# Fitting a helical minibinder to a CHRD domain

This site on a CHRD domain-containing protein from Pseudomonadota poses a mixed chemical problem. Its strands present hydrophobic side chains and histidines, while its glycine- and proline-rich loops offer small rings and exposed backbone. An 86-residue minibinder has to complement both surfaces.

Target sequence: MIKKTIAALALGLALAGSAMADSGLKFKARLEGFTLAGVPVATNATGDAKVDVIDGGSALQFRVNVAGIDNLLMAHIHVAPIGSATPVKVTEPAGPVAFWFVGGPPPGGTLGETVNGRLAEGFIITNADLVTWPDPNDAMAGTIEGLINAIMEGRASVIVHTSDGDASTTVPVAGDSPAGELRGTLR

Starting binder: MSDKEYRLLKAVLNAVANKVMGLSSEEIKEKFVKAYKEAIGEEDVDEEEIERILKAILGLSQKEAVKLFKKLYSIAKKEQERRRRQ

Modelled complex:
Amino acid sequence: MIKKTIAALALGLALAGSAMADSGLKFKARLEGFTLAGVPVATNATGDAKVDVIDGGSALQFRVNVAGIDNLLMAHIHVAPIGSATPVKVTEPAGPVAFWFVGGPPPGGTLGETVNGRLAEGFIITNADLVTWPDPNDAMAGTIEGLINAIMEGRASVIVHTSDGDASTTVPVAGDSPAGELRGTLR
Amino acid sequence: MSDKEYRLLKAVLNAVANKVMGLSSEEIKEKFVKAYKEAIGEEDVDEEEIERILKAILGLSQKEAVKLFKKLYSIAKKEQERRRRQ
Repeated sequence: MIKKTIAALALGLALAGSAMADSGLKFKARLEGFTLAGVPVATNATGDAKVDVIDGGSALQFRVNVAGIDNLLMAHIHVAPIGSATPVKVTEPAGPVAFWFVGGPPPGGTLGETVNGRLAEGFIITNADLVTWPDPNDAMAGTIEGLINAIMEGRASVIVHTSDGDASTTVPVAGDSPAGELRGTLR
Repeated sequence: MSDKEYRLLKAVLNAVANKVMGLSSEEIKEKFVKAYKEAIGEEDVDEEEIERILKAILGLSQKEAVKLFKKLYSIAKKEQERRRRQ
């Protein structure tokens, strides 16, 4: 009886692991007016992000859509440190950059434009595309597995940054929020 | 450009982006030093070069940092496209 129960648990764990590897886990975020530091931004811009886990958990596929974004500068995934209160609220620090949709190395997207629609489409990313985010407690920083863990814990955010390049950039406003104009926690 | 030059360009672009986003001088320095070493190789690190680059970036106004970011991004994008075509 005990040996049959252990075998059933082992099979259940194997099936759960297989389902996770092949399940195509899906996450999404609704983007709203906050900076990476959690400061509110008065904006009429809107957005959403969707993430699919693919290739047995070794890759992610992203879609990011926005409406009403002017002066696009950068767009990222940010990961809050292990130990943050979770899920990380948009009023809390978002943490360092883990991935660049727009504006980073490697360069992607067109800067300074007005965007209504797909900011990022068909982005399939692997370990090689990630920034190794600085977190001394995250042994998997810079990996897809580490990023999936962050998303599942509510530590990952999508942030869209804007700048008109003018003076007085310390006050976040629509079209001129270098620290972020739209932000949402992936879940 | 050479592979090393391109890796350094990307490290500098990232440091300027961090300045644009309003990260502290301490955070920018820490991240850039790491990226520089990865780009150049530990054996070729020039500490005076690191300090010159950091001084230049940290001395930028927000407006200047955004302008520099756009210029470096344009250069990096052209080089990326050249490398993709061979």

All structures and outcomes here are computed predictions, with nothing measured in a laboratory. Each mutant is built on and compared with the reference, the best design so far, initially the starting binder. Replaced residues always belong to the binder, and their contact partners to the target.

## 1. F69W

Phe69, in helix 4, rests against target Leu73, Met74, Gly103 and Leu111. Tryptophan is predicted to weaken binding and is dropped. It loses Leu111, while binder Met21 loses Val97 and binder Ala76 loses Pro107. Although binder Lys63 gains Gly165, the larger ring probably unsettles the fit.

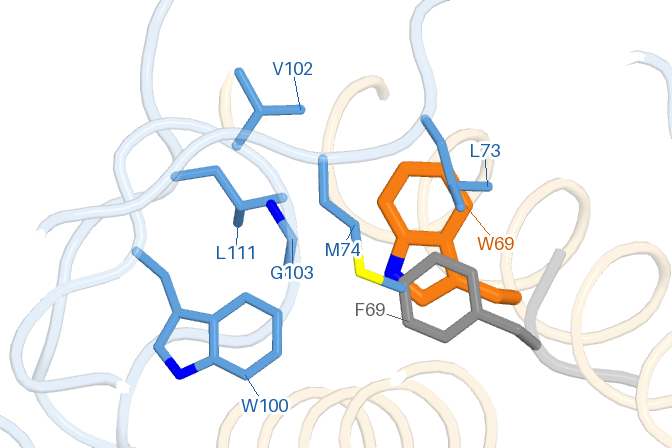
F69W, with the old side chain gray, the new one orange, and target residues including Leu73, Met74 and Leu111 blue. Throughout, dashed lines are the polar contacts of just the one model drawn; only those that persist from model to model count as bonds in the text.

## 2. M21Y/F69W/K77N

F69W is now combined with replacements at Met21, which nestles among target Leu36, Met74, His76, Val97 and His161, and Lys77, which touches Pro107 and hydrogen-bonds to the Gly109 backbone. The modelled interface deteriorates sharply, so the reference stands. The binder cannot be placed reliably. Tyrosine may crowd the methionine's pocket, but its effect is not isolated.

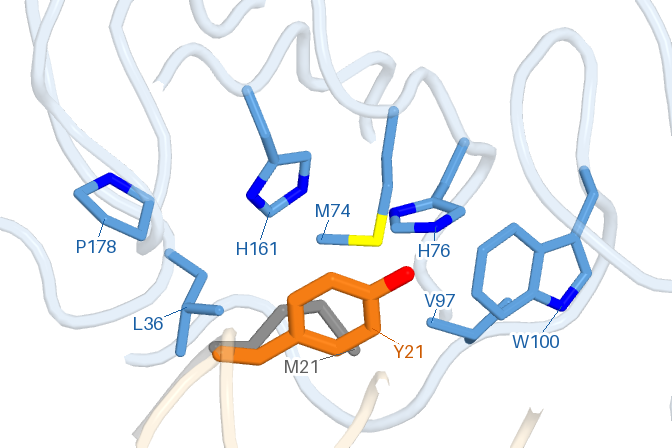
M21Y, overlaid on the reference pose, among target Leu36, Met74, His76 and His161.

## 3. Y73F

Tyr73, in helix 4, contacts target Gly103, Pro107 and Leu111 and hydrogen-bonds to the backbone of Gly108 and Gly109. Removing its hydroxyl is predicted to strengthen binding, and Y73F is kept. Phenylalanine gives up the hydrogen bonds but retains the packing and lies against Gly108. Perhaps those bonds do not repay the cost of burying a polar group.

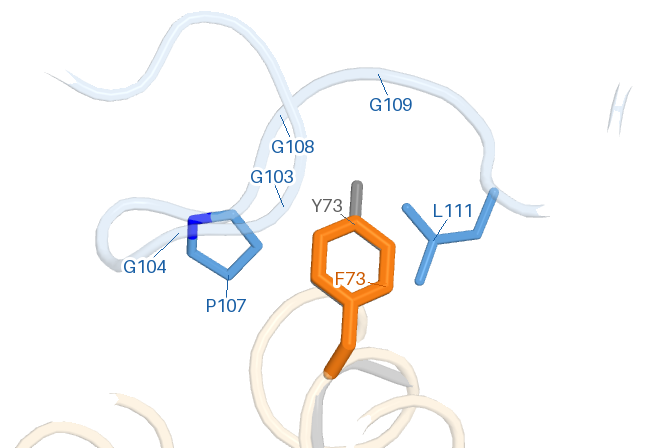
Y73F beside target Gly103, Pro107, Gly108, Gly109 and Leu111.

## 4. L9A/V12L/N14E

In helix 1, Leu9 and Val12 make no lasting target contact, while Asn14 touches Pro105. This mutant outperforms in silico and becomes the reference. Glu14 still meets Pro105, and the other two stay off the target. Binder Leu13 gains Gly104, while binder Gln62 and Lys63 lose Pro178 and Ala167, respectively. These contacts do not clearly explain the gain.

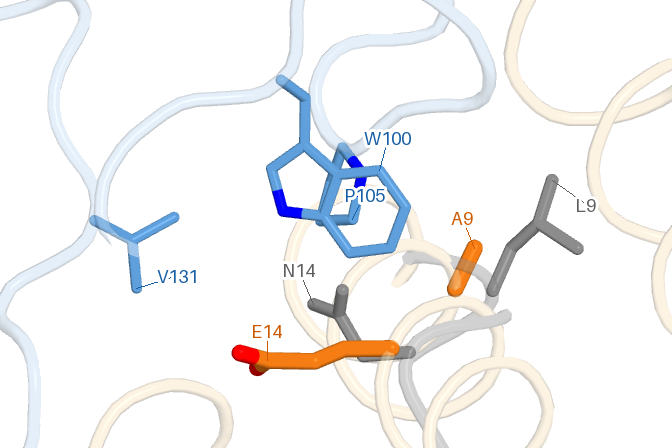
N14E and L9A with target Trp100, Pro105 and Val131.

## 5. A17M/F69S/F73M

Ala17, in helix 1, faces target Trp100, while Phe69 and Phe73 cover a patch including Leu73, Met74, Pro107 and Leu111. The result is a far poorer predicted binder and is discarded. No dependable pose emerges. Losing both rings, crowding Trp100, or both could be responsible.

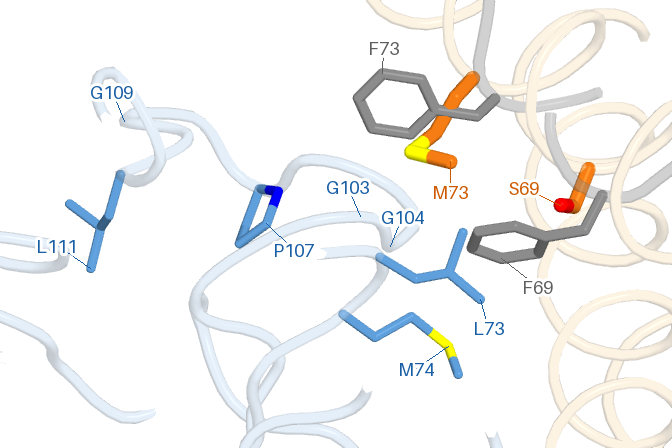
F73M and F69S near target Leu73, Met74, Pro107 and Leu111.

## 6. K77I

Lys77, in helix 4, lies along target Pro107 and hydrogen-bonds to the Gly109 backbone. Isoleucine is predicted to diminish binding, so lysine stays. The Pro107 contact survives, but the hydrogen bond disappears, and binder Lys31 loses Pro134. This loop seems to favor a side chain that can donate to a backbone carbonyl.

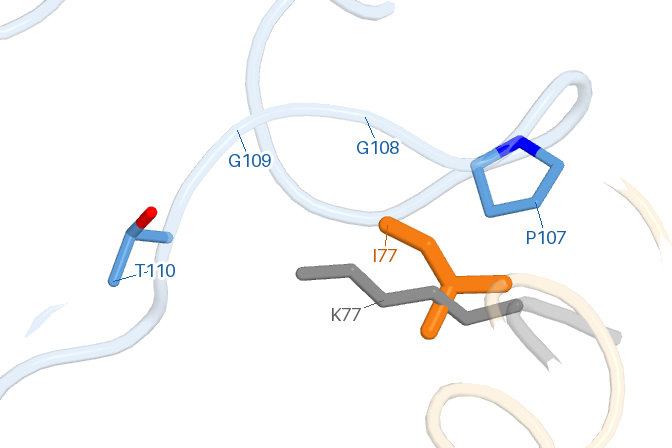
K77I beside the target loop from Pro107 to Thr110.

## 7. V20Y

Val20, in helix 1, only grazes target Leu73, Met74 and Pro178. The tyrosine mutant underperforms badly in silico and is set aside. Its position on the target is unresolved, suggesting that the space around valine is too small for an aromatic ring.

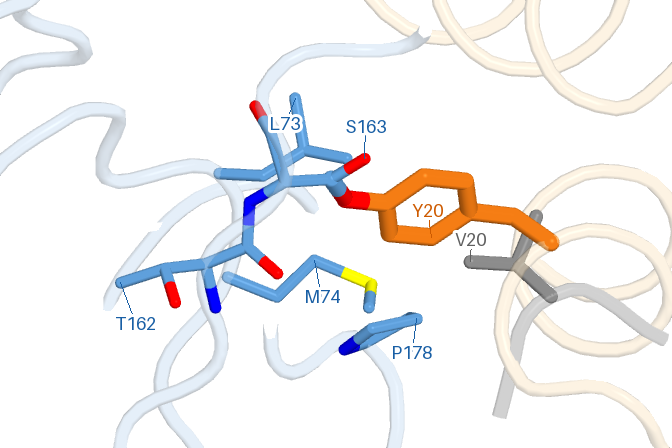
V20Y near target Leu73, Met74 and Pro178.

## 8. K10M/V66H/K70L

Lys10, in helix 1, touches target Pro105. In helix 4, Val66 meets Ser163, and Lys70 brushes Leu73 and Leu111. Together the replacements are predicted to weaken binding, and none is kept. Met10 adds Pro107, His66 hydrogen-bonds to Ser163 and reaches Gly165, and Leu70 remains marginal. However, binder Phe69 loses Leu111, which may outweigh the additions.

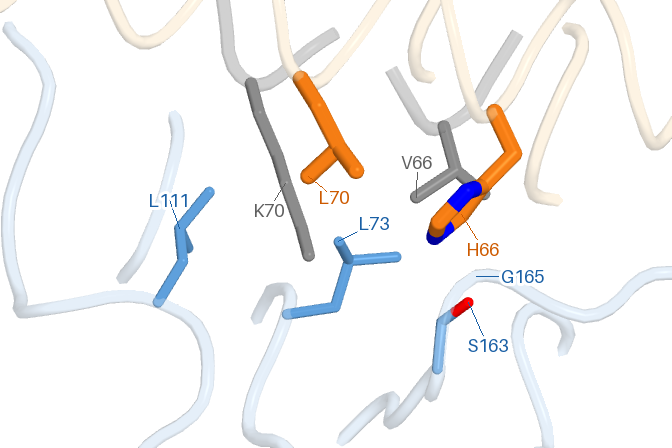
V66H and K70L with target Leu73, Leu111, Ser163 and Gly165.

## 9. L13T

Leu13, in helix 1, sits against target Gly104 and Pro105. Threonine leaves predicted binding about the same, and the reference keeps leucine. The shorter side chain only skims both partners, so close packing here appears dispensable.

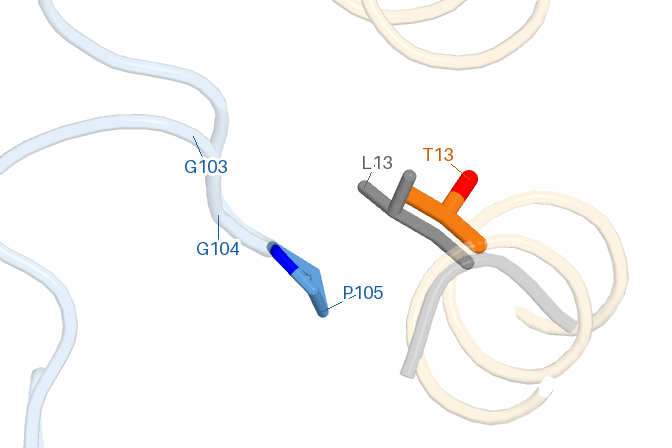
L13T beside target Gly103, Gly104 and Pro105.

## 10. K10G/L13T/A15V

Lys10 and Leu13 both touch target Pro105, with Leu13 also meeting Gly104, whereas nearby Ala15 has no consistent partner. The modelled interface improves, and all three replacements carry forward. Gly10 scarcely reaches Pro105, Thr13 rests on it, binder Gln62 regains Pro178, and binder Phe69 gains Trp100. Since L13T alone is neutral, the benefit presumably involves the other replacements, perhaps through a small shift in seating.

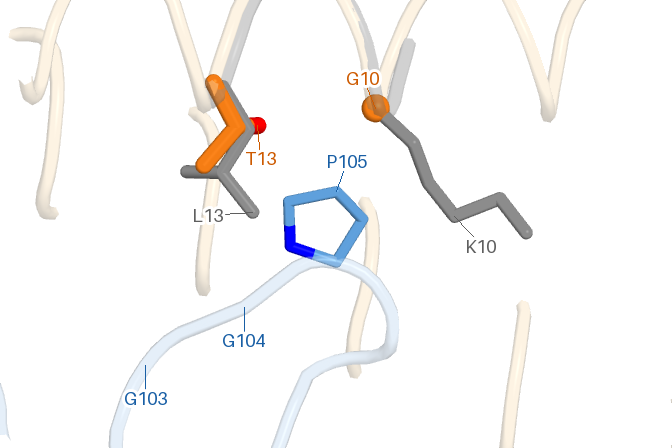
L13T and K10G with target Gly103, Gly104 and Pro105.

## 11. K70L

Lys70 now leans on target Leu73. Leucine is predicted to diminish binding greatly and is rejected. It makes no stable target contact, and losses spread along helix 4: Val66 leaves Ser163, Phe69 leaves Leu111, and Phe73 leaves Pro107, although Lys63 gains Gly165. Lysine's long, flexible chain may help seat the helix in a way that branched leucine cannot.

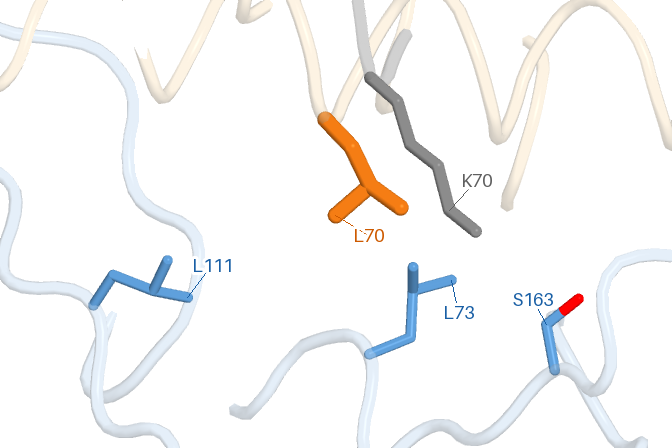
K70L near target Leu73, Leu111 and Ser163.

## 12. F73I

Phe73 spans target Gly103, Pro107, Gly108 and Leu111. Isoleucine makes a poorer predicted binder, so the ring stays. Ile73 reaches only Gly103 and Gly104, binder Phe69 loses Leu111, and binder Ala76 and Lys77 lose Pro107. New contacts elsewhere, such as binder Tyr6 with Pro106, do not compensate. A flat ring probably fits this glycine-rich loop better.

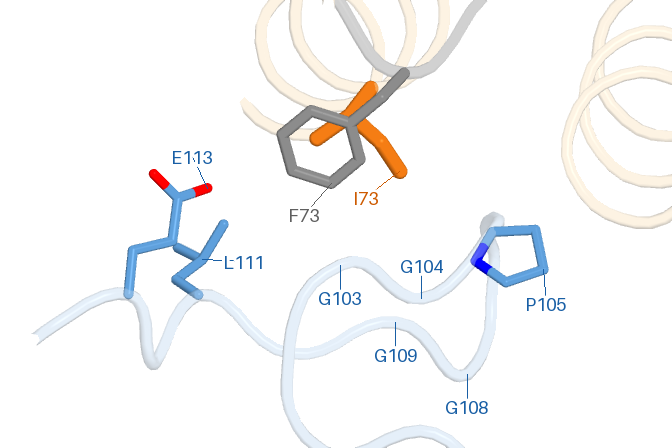
F73I beside target Gly103, Gly104, Gly108 and Leu111.

## 13. A17Y/L23Y/F69Y

Ala17 meets target Trp100, loop residue Leu23 grazes Leu36, and Phe69 contacts Leu73, Met74, Trp100 and Leu111. With three tyrosines, the modelled interface deteriorates severely, and the reference is unchanged. No credible arrangement is found. Bulk at position 17 or a buried hydroxyl at 69 are plausible causes that cannot be separated here.

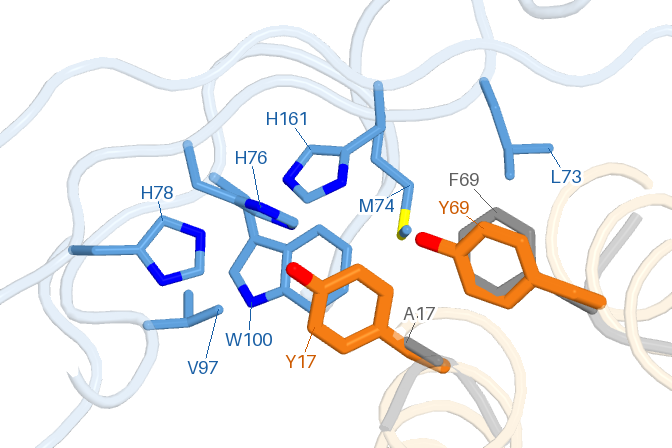
F69Y and A17Y, overlaid on the reference pose, near target Leu73, Met74 and Trp100.

## 14. L23F

Leu23, in the loop after helix 1, makes only glancing contact with target Leu36. Phenylalanine is predicted to boost binding and is adopted. It settles against Leu36, Gly95 and Pro96, while binder Lys34 in helix 2 gains Thr132. The ring likely covers nonpolar surface beyond leucine's reach.

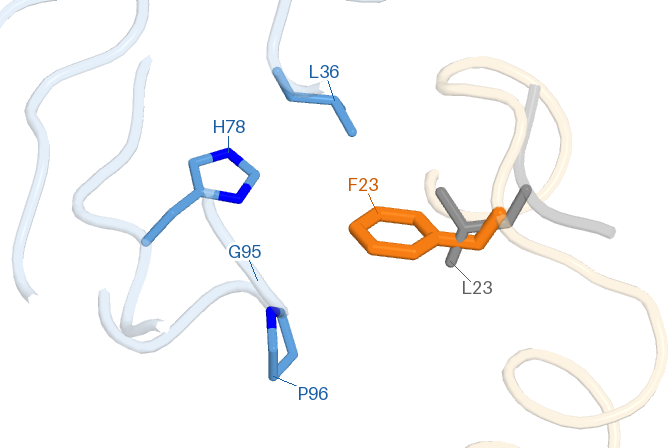
L23F with target Leu36, His78, Gly95 and Pro96.

## 15. A17V/M21N/A76L

Ala17 touches target Trp100, Met21 fills the pocket around Met74 and His76, and Ala76 in helix 4 meets Pro107. This mutant underperforms by a wide margin in silico and is not retained. Its placement is uncertain. Short, polar asparagine probably suits the pocket poorly, though either enlarged alanine site could also clash.

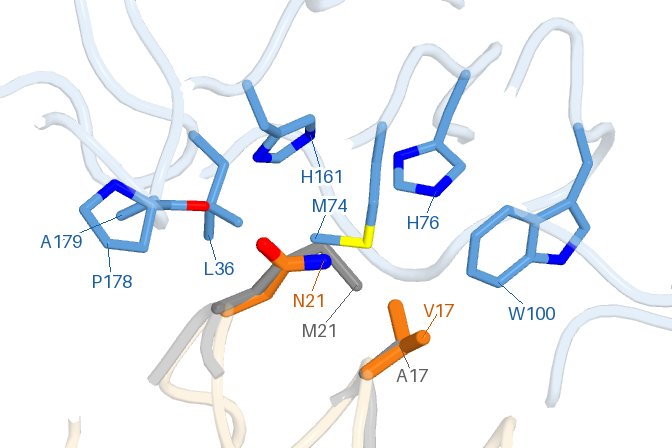
M21N and A17V, overlaid on the reference pose, among target Met74, His76, Trp100 and His161.

## What the predictions favor

The best design is mutant 14, a far better predicted binder than the start, with a confidently modelled interface. It carries L9A/K10G/V12L/L13T/N14E/A15V/L23F/Y73F.

Final sequence: MSDKEYRLAGALTEVVANKVMGFSSEEIKEKFVKAYKEAIGEEDVDEEEIERILKAILGLSQKEAVKLFKKLFSIAKKEQERRRRQ

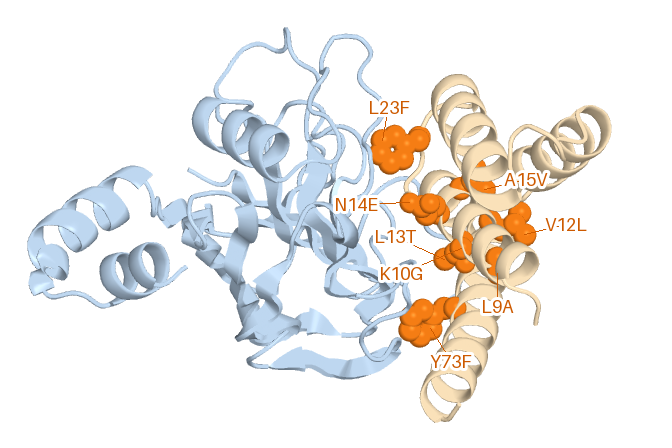
The final complex, with the target pale blue, the binder pale orange, and side chains that differ from the start as orange spheres.

The predictions favor phenylalanine at three binder positions: 23 against target Leu36 and Pro96, 69 over the hydrophobic strands, and 73 along the glycine-rich loop. They also favor lysine at 70, beside target Leu73, and at 77, where it hydrogen-bonds to the Gly109 backbone. Small Ala17 and flexible, nonpolar Met21 look worth preserving in the binder, although both are varied only in combinations.

The replacements to avoid, by these predictions, are tyrosine at 20, tryptophan at 69, and branched aliphatic side chains at 70, 73 or 77. Extra hydrogen bonds or hydrophobicity do not reliably help; the favored designs extend nonpolar coverage while keeping helix 4 seated.